Designing a minibinder against cytochrome b562

We start with a 91-residue minibinder that lays a three-stranded sheet against cytochrome b562 from Hyphomicrobium.

Target sequence: MTHLRLLVLAVAFLGTPAAMAQSLLPNSGAAFAPLPTDEPVRNGMLAIRDLVRTNHSLVTHRRMPPDHAQRFASQVKAESEKILSTTKLSGDGREKLRGLLDEIVAGIEAVAKPAAGADPLDGLVRADEALARYGKEFDHPDWAPLQALD

Starting design: SILAEKFKDKDIYELFKYLYEKLKEKVSKKDDKAVAIADMFRTSDGYIFDFIIIYSDGEEDYVSKMITFYVKPSDNLEELKKELLKVIDEL

The predicted pose of the binder on its target:
């Protein structure tokens, strides 16, 4: 059906240096160093980014059907809950991640069921910005926020 | 950027626009109630084309198909064009 060109680039996995930096730093609240991630976080955040990407055009073109929007929001929420239930992150790192996930979920719920007078696109922007913040605050090698080209 | 020669944004975007026009032509010939929409994203190591076909029966819209192409800056663009046109033609 679809013929995808898949080219696997060598991904420099830098989680080990960040994990070692976390164990060597006196404070896990990294104003200068990104917080560590584990596989549940990295995999789940990739899944959320992919969900947002594949639905992005439907939102920006204002063509998202209501039932599709509900499934989209449910999928993002389920991935958020799966991350939090499976991650071994604790303390400040876990709480900062929860905050980012809450922003993403709230943004996509606003896409699916906007408050009266609200623009669904604002919910998408909120989710996109939280995905960008994730890349700045957490050590996820090769993370790129969603960047649509016009 | 000064040395952002790793990526070929302009050339890939022109390919994207060309394929999108071909997709729109194919979809409109096959079903006048179908509409194609598309977006292109840059990733850390390449580009993604997302094509979506929507069917509208006059009362409701629903997503008929979602097609994703992954594109590398190192890809041969003429070979890629031929390959992706074949995928579009077979829809």
């Amino acid at each position: 059906m679809t013929h995808l060109r898949l080219l696997v680039l060598a991904v420099a996995f830098l989680g080990t240096p960040a994990a070692m930096a976390q164990s060597l730093l006196p404070n896990s609240g990294a104003a200068f160093a990104p917080l560590p991630t584990d596989e549940p976080v990295r995999n789940g955040m990739l899944a959320i980014r992919d969900l947002v990407r594949t639905n992005h055009s439907l939102v920006t073109h204002r063509r998202m059907p209501p039932d599709h929007a509900q499934r989209f929001a449910s999928q993002v929420k389920a991935e958020s809950e799966k991350i939090l239930s499976t991650t071994k992150l604790s303390g400040d790192g876990r709480e900062k991640l929860r905050g980012l996930l809450d922003e993403i979920v709230a943004g996509i719920e606003a896409v699916a069921k906007p408050a009266a007078g609200a623009d669904p696109l604002d919910g998408l922007v909120r989710a996109d910005e939280a995905l960008a913040r994730y890349g700045k605050e957490f050590d996820h090698p090769d993370w790129a926020p969603l960047q649509a080209l016009d | 950027s000064i040395l952002a020669e790793k990526f070929k944004d302009k050339d890939i975007y022109e390919l994207f626009k060309y394929l999108y026009e071909k997709l729109k032509e194919k979809v409109s010939k096959k079903d006048d109630k179908a509409v194609a929409i598309a977006d292109m994203f840059r990733t850390s190591d390449g580009y993604i084309f997302d094509f979506i076909i929507i069917y509208s029966d006059g009362e409701e819209d629903y997503v008929s198909k979602m097609i994703t192409f992954y594109v590398k800056p190192s890809d041969n663009l003429e070979e890629l064009k031929k390959e992706l046109l074949k995928v579009i033609d077979e829809l």

The binder's first strand pairs backbone to backbone with a target loop, Met40 with the target's Leu149 and Arg42 with its Gln147. The binder's Ile37, Ile52, Ile54 and Val63 gather around the target's helical Leu58, while Asp50 and Asp61 form salt bridges with the target's Arg53 and Arg63, respectively. All structures and effects on binding here come from computation, not experiment.

Every edit is to the binder, and each variant is built on and compared with the best design so far.

1. Val35 to Ile, with Phe69 to His, is predicted to weaken binding. Position 35, on the first strand, only grazes the target's Arg63 either way, and position 69, on the third, has no lasting contact. The binder shifts and its Ser44 loses a backbone hydrogen bond to the target's Asp142, but neither edit can be singled out.

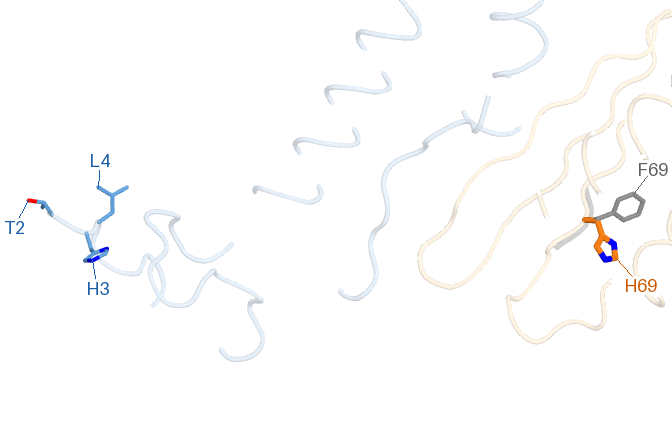
Phe69 to His near the target's Thr2, His3 and Leu4, with the old side chain gray, the new one orange and target residues blue. Throughout, dashed lines are the polar contacts of just the one model drawn; the text goes by what most predictions agree on, which may be fewer bonds.

2. Ile54 to Arg brings a large predicted loss. On the second strand, isoleucine rests against the target's Leu58 and Arg63; with arginine, no reliable bound arrangement emerges. A long, positive side chain probably suits neither the greasy leucine nor the like-charged arginine.

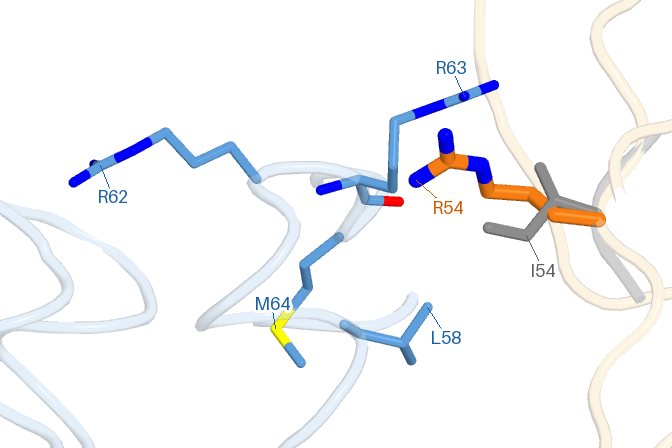
Ile54 to Arg, overlaid on the earlier pose, with the target's Leu58, Arg62, Arg63 and Met64.

3. Asp39 to Glu leaves predicted binding about the same. This first-strand aspartate hydrogen-bonds to the side chain and backbone of the target's Ser57. Glutamate keeps the backbone bond and reaches the target's His56 and Ala148, apparently an even trade.

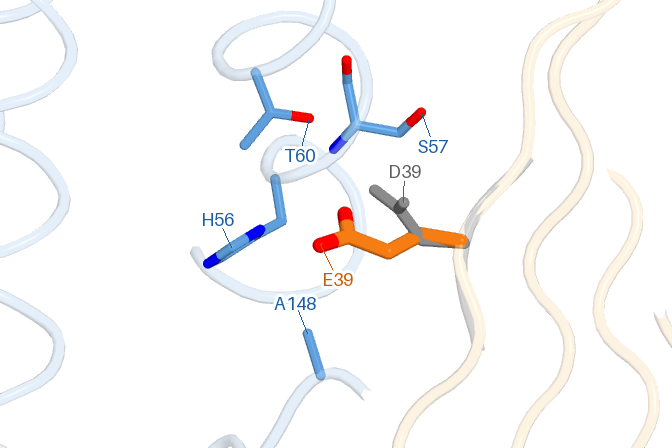
Asp39 to Glu with the target's His56, Ser57, Thr60 and Ala148.

4. Ala38 to Tyr is predicted to weaken binding sharply. The first-strand alanine lies lightly against the target's Ser57 and His61. Tyrosine gains hydrogen bonds to the target's Ser57 and Asp150, but the binder moves, and its Tyr13, Ser44 and Val63 lose contacts. The ring may be too bulky here.

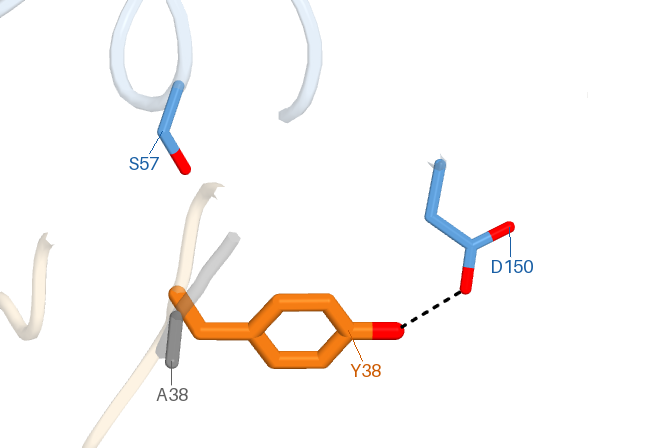
Ala38 to Tyr with the target's Ser57 and Asp150.

5. Tyr13 to Lys, with Ala38 to Gly, gives a predicted gain. On the second helix, tyrosine touches the target's Asp150 and bonds to its backbone, whereas lysine only skims the target's Leu149 and Asp150. Glycine stays near the target's Ser57 and His61, and the binder's Asp39 gains a hydrogen bond to the target's Thr60. Less bulk may let the strand settle, though the credit cannot be divided. Both edits carry forward.

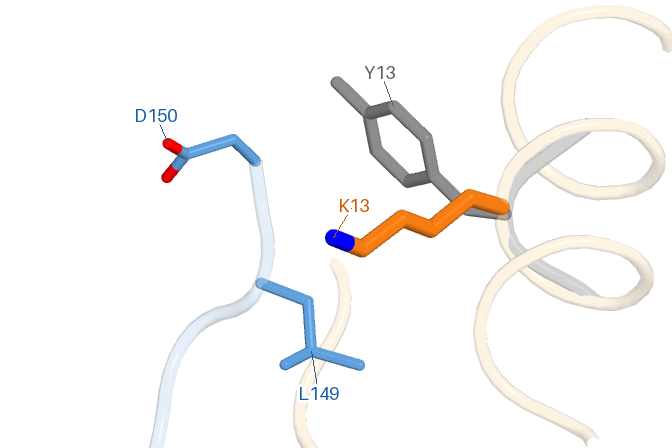
Tyr13 to Lys with the target's Leu149 and Asp150.

6. Phe41 to Val produces a large predicted loss. From the first strand, the ring spans the target's Arg53, His56, Gln147 and Ala148, linking helix and loop. Valine yields no dependable model of the complex, probably because it is too short to fill that space.

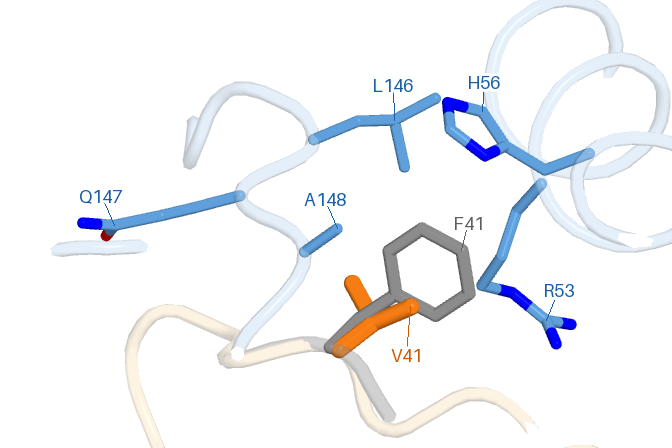
Phe41 to Val, overlaid on the earlier pose, with the target's Arg53, His56, Leu146, Gln147 and Ala148.

7. Ile37 to Met, with Glu83 to Ala, makes little predicted difference. On the first strand, methionine keeps the target's Leu58 and His61 and exchanges its Ser57 for Arg63, so another hydrophobic shape seems acceptable. Position 83, on the third helix, gives up only a faint contact with the target's Met1.

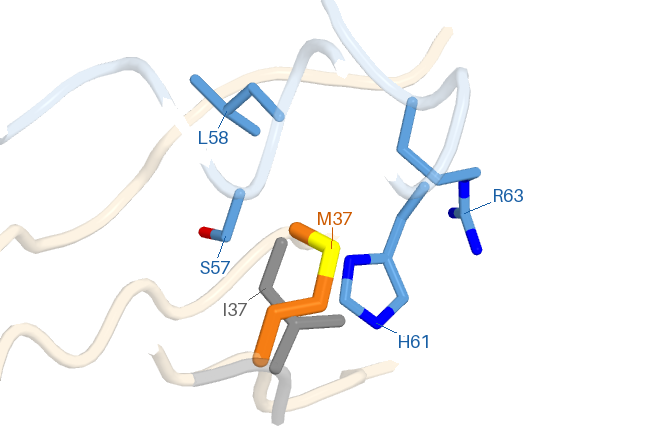
Ile37 to Met with the target's Ser57, Leu58, His61 and Arg63.

8. With Met66 to Ser, predicted binding holds steady. This third-strand position loses its contact with the target's Thr54, while the binder's Ser44 comes against the target's Asp142. The methionine appears dispensable.

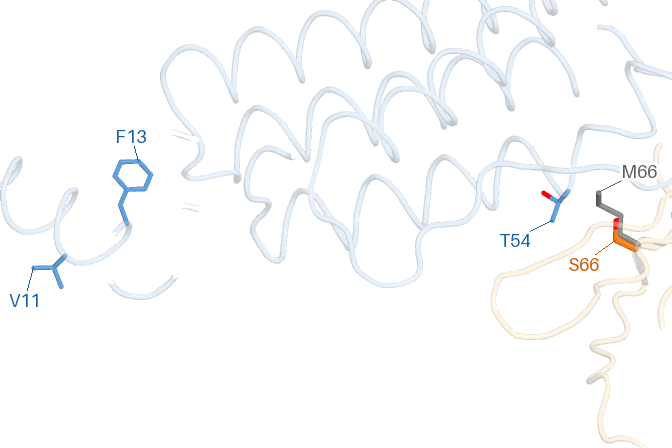
Met66 to Ser with the target's Val11, Phe13 and Thr54.

9. Val35 to Gln, with Asp45 to Glu, is predicted to leave binding much as it is. Glutamine turns a glancing contact with the target's Arg63 into a hydrogen bond, and loop position 45 stays clear of the target. An exposed hydrogen bond may add little, since water competes for both partners.

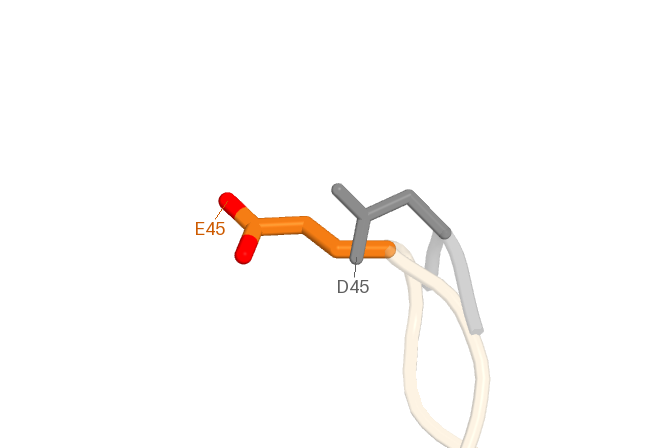
Asp45 to Glu, with no target residue close enough to draw.

10. Ile67 to Ala has no appreciable predicted effect. Neither side chain engages the target from this third-strand position, which may explain the tolerance. As the binder shifts, its Asp39 trades the target's Thr60 for His61 as a hydrogen-bond partner.

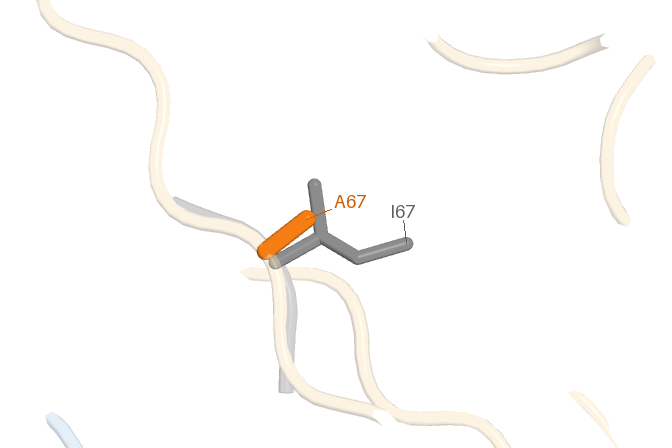
Ile67 to Ala, with no target residue within drawing range.

11. Asp45 to Tyr, with Ile54 to Gln, leads to a large predicted loss. Tyrosine reaches the target's Pro17. Glutamine keeps isoleucine's neighbors and adds hydrogen bonds to the target's Arg63, but the binder's Ile37 slips off the target's Leu58. A polar group beside that leucine could be costly, as arginine suggests, though either edit may contribute.

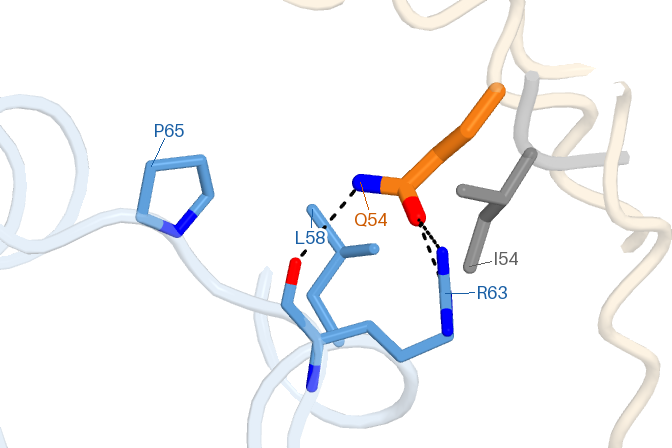
Ile54 to Gln with the target's Leu58, Arg63 and Pro65.

12. Asp61 to Ser is predicted to strengthen binding. The third strand gives up its salt bridge with the target's Arg63, and serine merely brushes the target's Pro65. The binder shifts, and its Asp39 gains a hydrogen bond to the target's His61. Perhaps releasing the bridge permits a better fit elsewhere. This edit joins the best design so far.

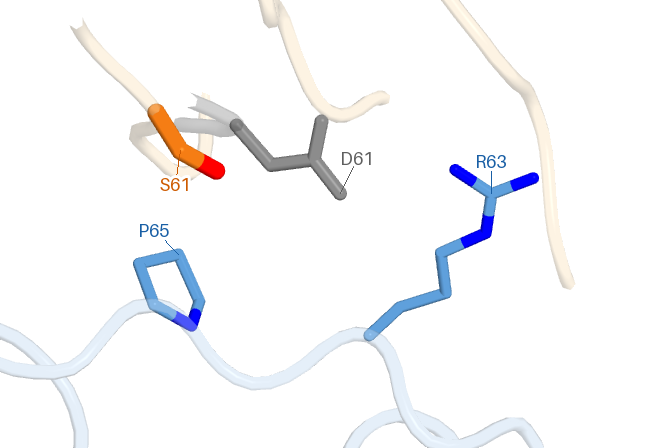
Asp61 to Ser with the target's Arg63 and Pro65.

13. Ile54 to Phe, with Thr68 to Ile, is predicted to weaken binding greatly. The ring leaves the target's Leu58 to lie against its Arg63 and Pro65, while position 68, on the third strand, still just grazes the target's Arg53. The binder's Asp50 also loses its salt bridge. Shape may matter at 54 as well as hydrophobicity, although the edits are not separated.

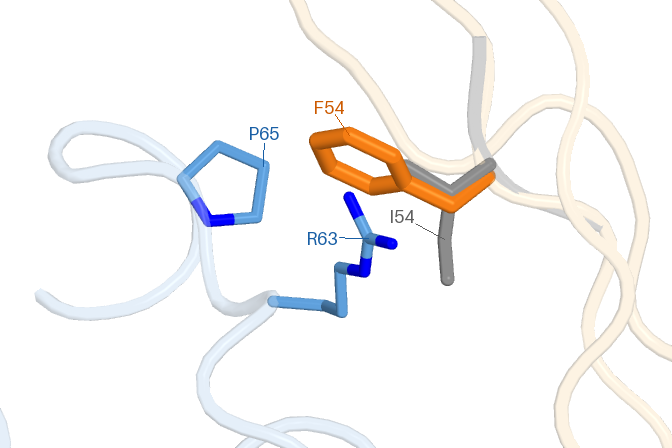
Ile54 to Phe with the target's Arg63 and Pro65.

14. Thr43 to Asp, with Met66 to Phe, gives neither a predicted gain nor a loss. Loop position 43, previously free, forms a salt bridge with the target's Arg49, and phenylalanine firms up a light contact with the target's His68. The binder's Phe41 loses the target's Gln147, possibly offsetting these additions.

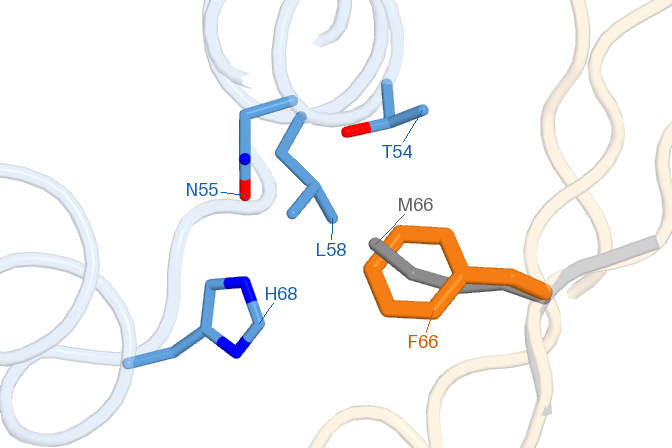
Met66 to Phe with the target's Thr54, Asn55, Leu58 and His68.

15. Thr68 to Pro causes a large predicted loss. Threonine's lost contact with the target's Arg53 is only faint, but the binder's Val63 also leaves the target's Leu58 and Pro65. Proline lacks a backbone amide hydrogen and likely distorts the third strand.

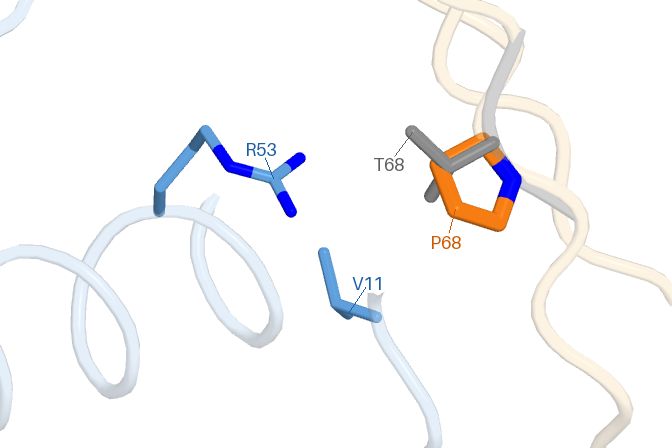
Thr68 to Pro with the target's Val11 and Arg53.

16. For Asp50 to Leu, the predicted loss is large. This second-strand position exchanges its salt bridge with the target's Arg53 for contact with the target's Thr54, and the binder's Gly38 loses a backbone hydrogen bond to the target's His61. Hydrophobic contact seems a poor substitute for this charge pair.

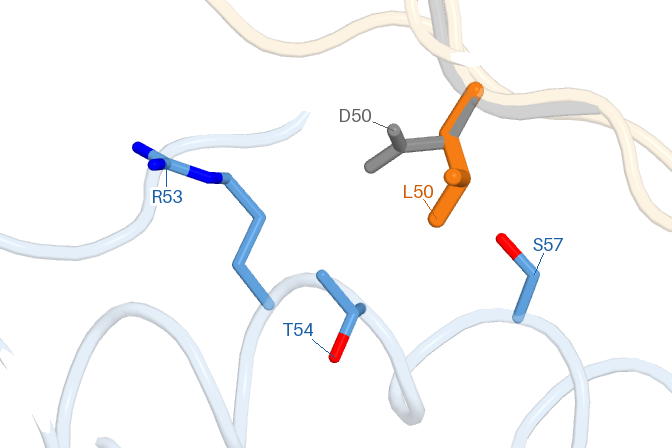
Asp50 to Leu with the target's Arg53, Thr54 and Ser57.

17. Asp50 to Asn, with Ile52 to Phe, is predicted to weaken binding substantially. Asparagine bonds to the backbone of the target's Thr54 instead of pairing with its Arg53. Nearby on the second strand, phenylalanine keeps the target's Leu58 and adds its Thr54 and Ser57. The missing charge fits the leucine result, but the ring could share responsibility.

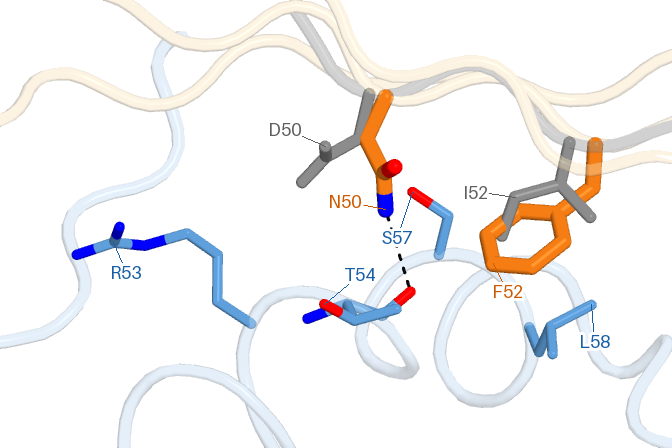
Asp50 to Asn and Ile52 to Phe with the target's Arg53, Thr54, Ser57 and Leu58.

18. Ile37 to Val leaves predicted binding essentially unchanged. The shorter side chain loses the target's Leu58 but retains its Ser57, His61 and Arg63, which appears to be enough.

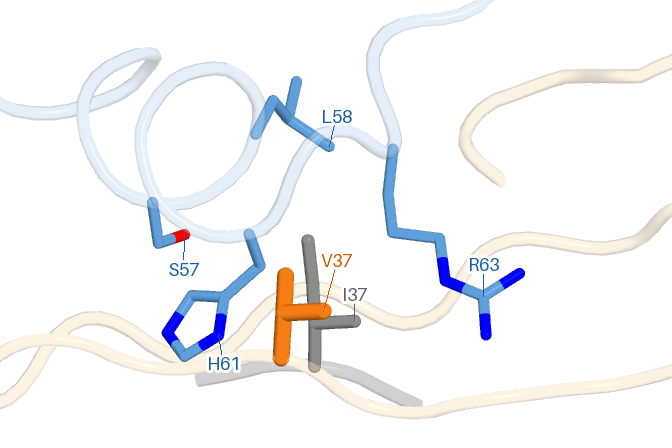
Ile37 to Val with the target's Ser57, Leu58, His61 and Arg63.

The best design overall is variant 12, carrying Tyr13 to Lys, Ala38 to Gly and Asp61 to Ser. Its interface is modelled with confidence, and it shows a large predicted gain over the start.

Final design: SILAEKFKDKDIKELFKYLYEKLKEKVSKKDDKAVAIGDMFRTSDGYIFDFIIIYSDGEESYVSKMITFYVKPSDNLEELKKELLKVIDEL

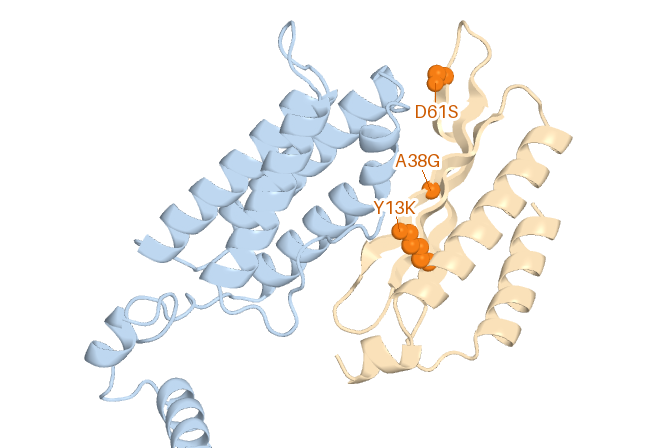
The final complex, with the target pale blue, the binder pale orange and side chains that differ from the start as orange spheres.

So what does this target want? The predictions favor a large aromatic residue at binder position 41, between the target's helix and loop, and a negative charge at 50, facing its Arg53. They favor isoleucine at 54, within a hydrophobic cluster with Ile37, Ile52 and Val63 around the target's Leu58. The binder's Met40 and Arg42 supply backbone pairing, and position 39 accepts either acidic residue for hydrogen bonding.

They also favor glycine at 38, together with lysine at 13, and serine over aspartate at 61. Positions 37, 66 and 67 tolerate the changes tried. The things to avoid are bulk at 38, a small side chain at 41, a neutral one at 50, proline at 68, and arginine at 54, where glutamine and phenylalanine are also suspect. Extra hydrogen bonds or salt bridges alone do not ensure a predicted gain.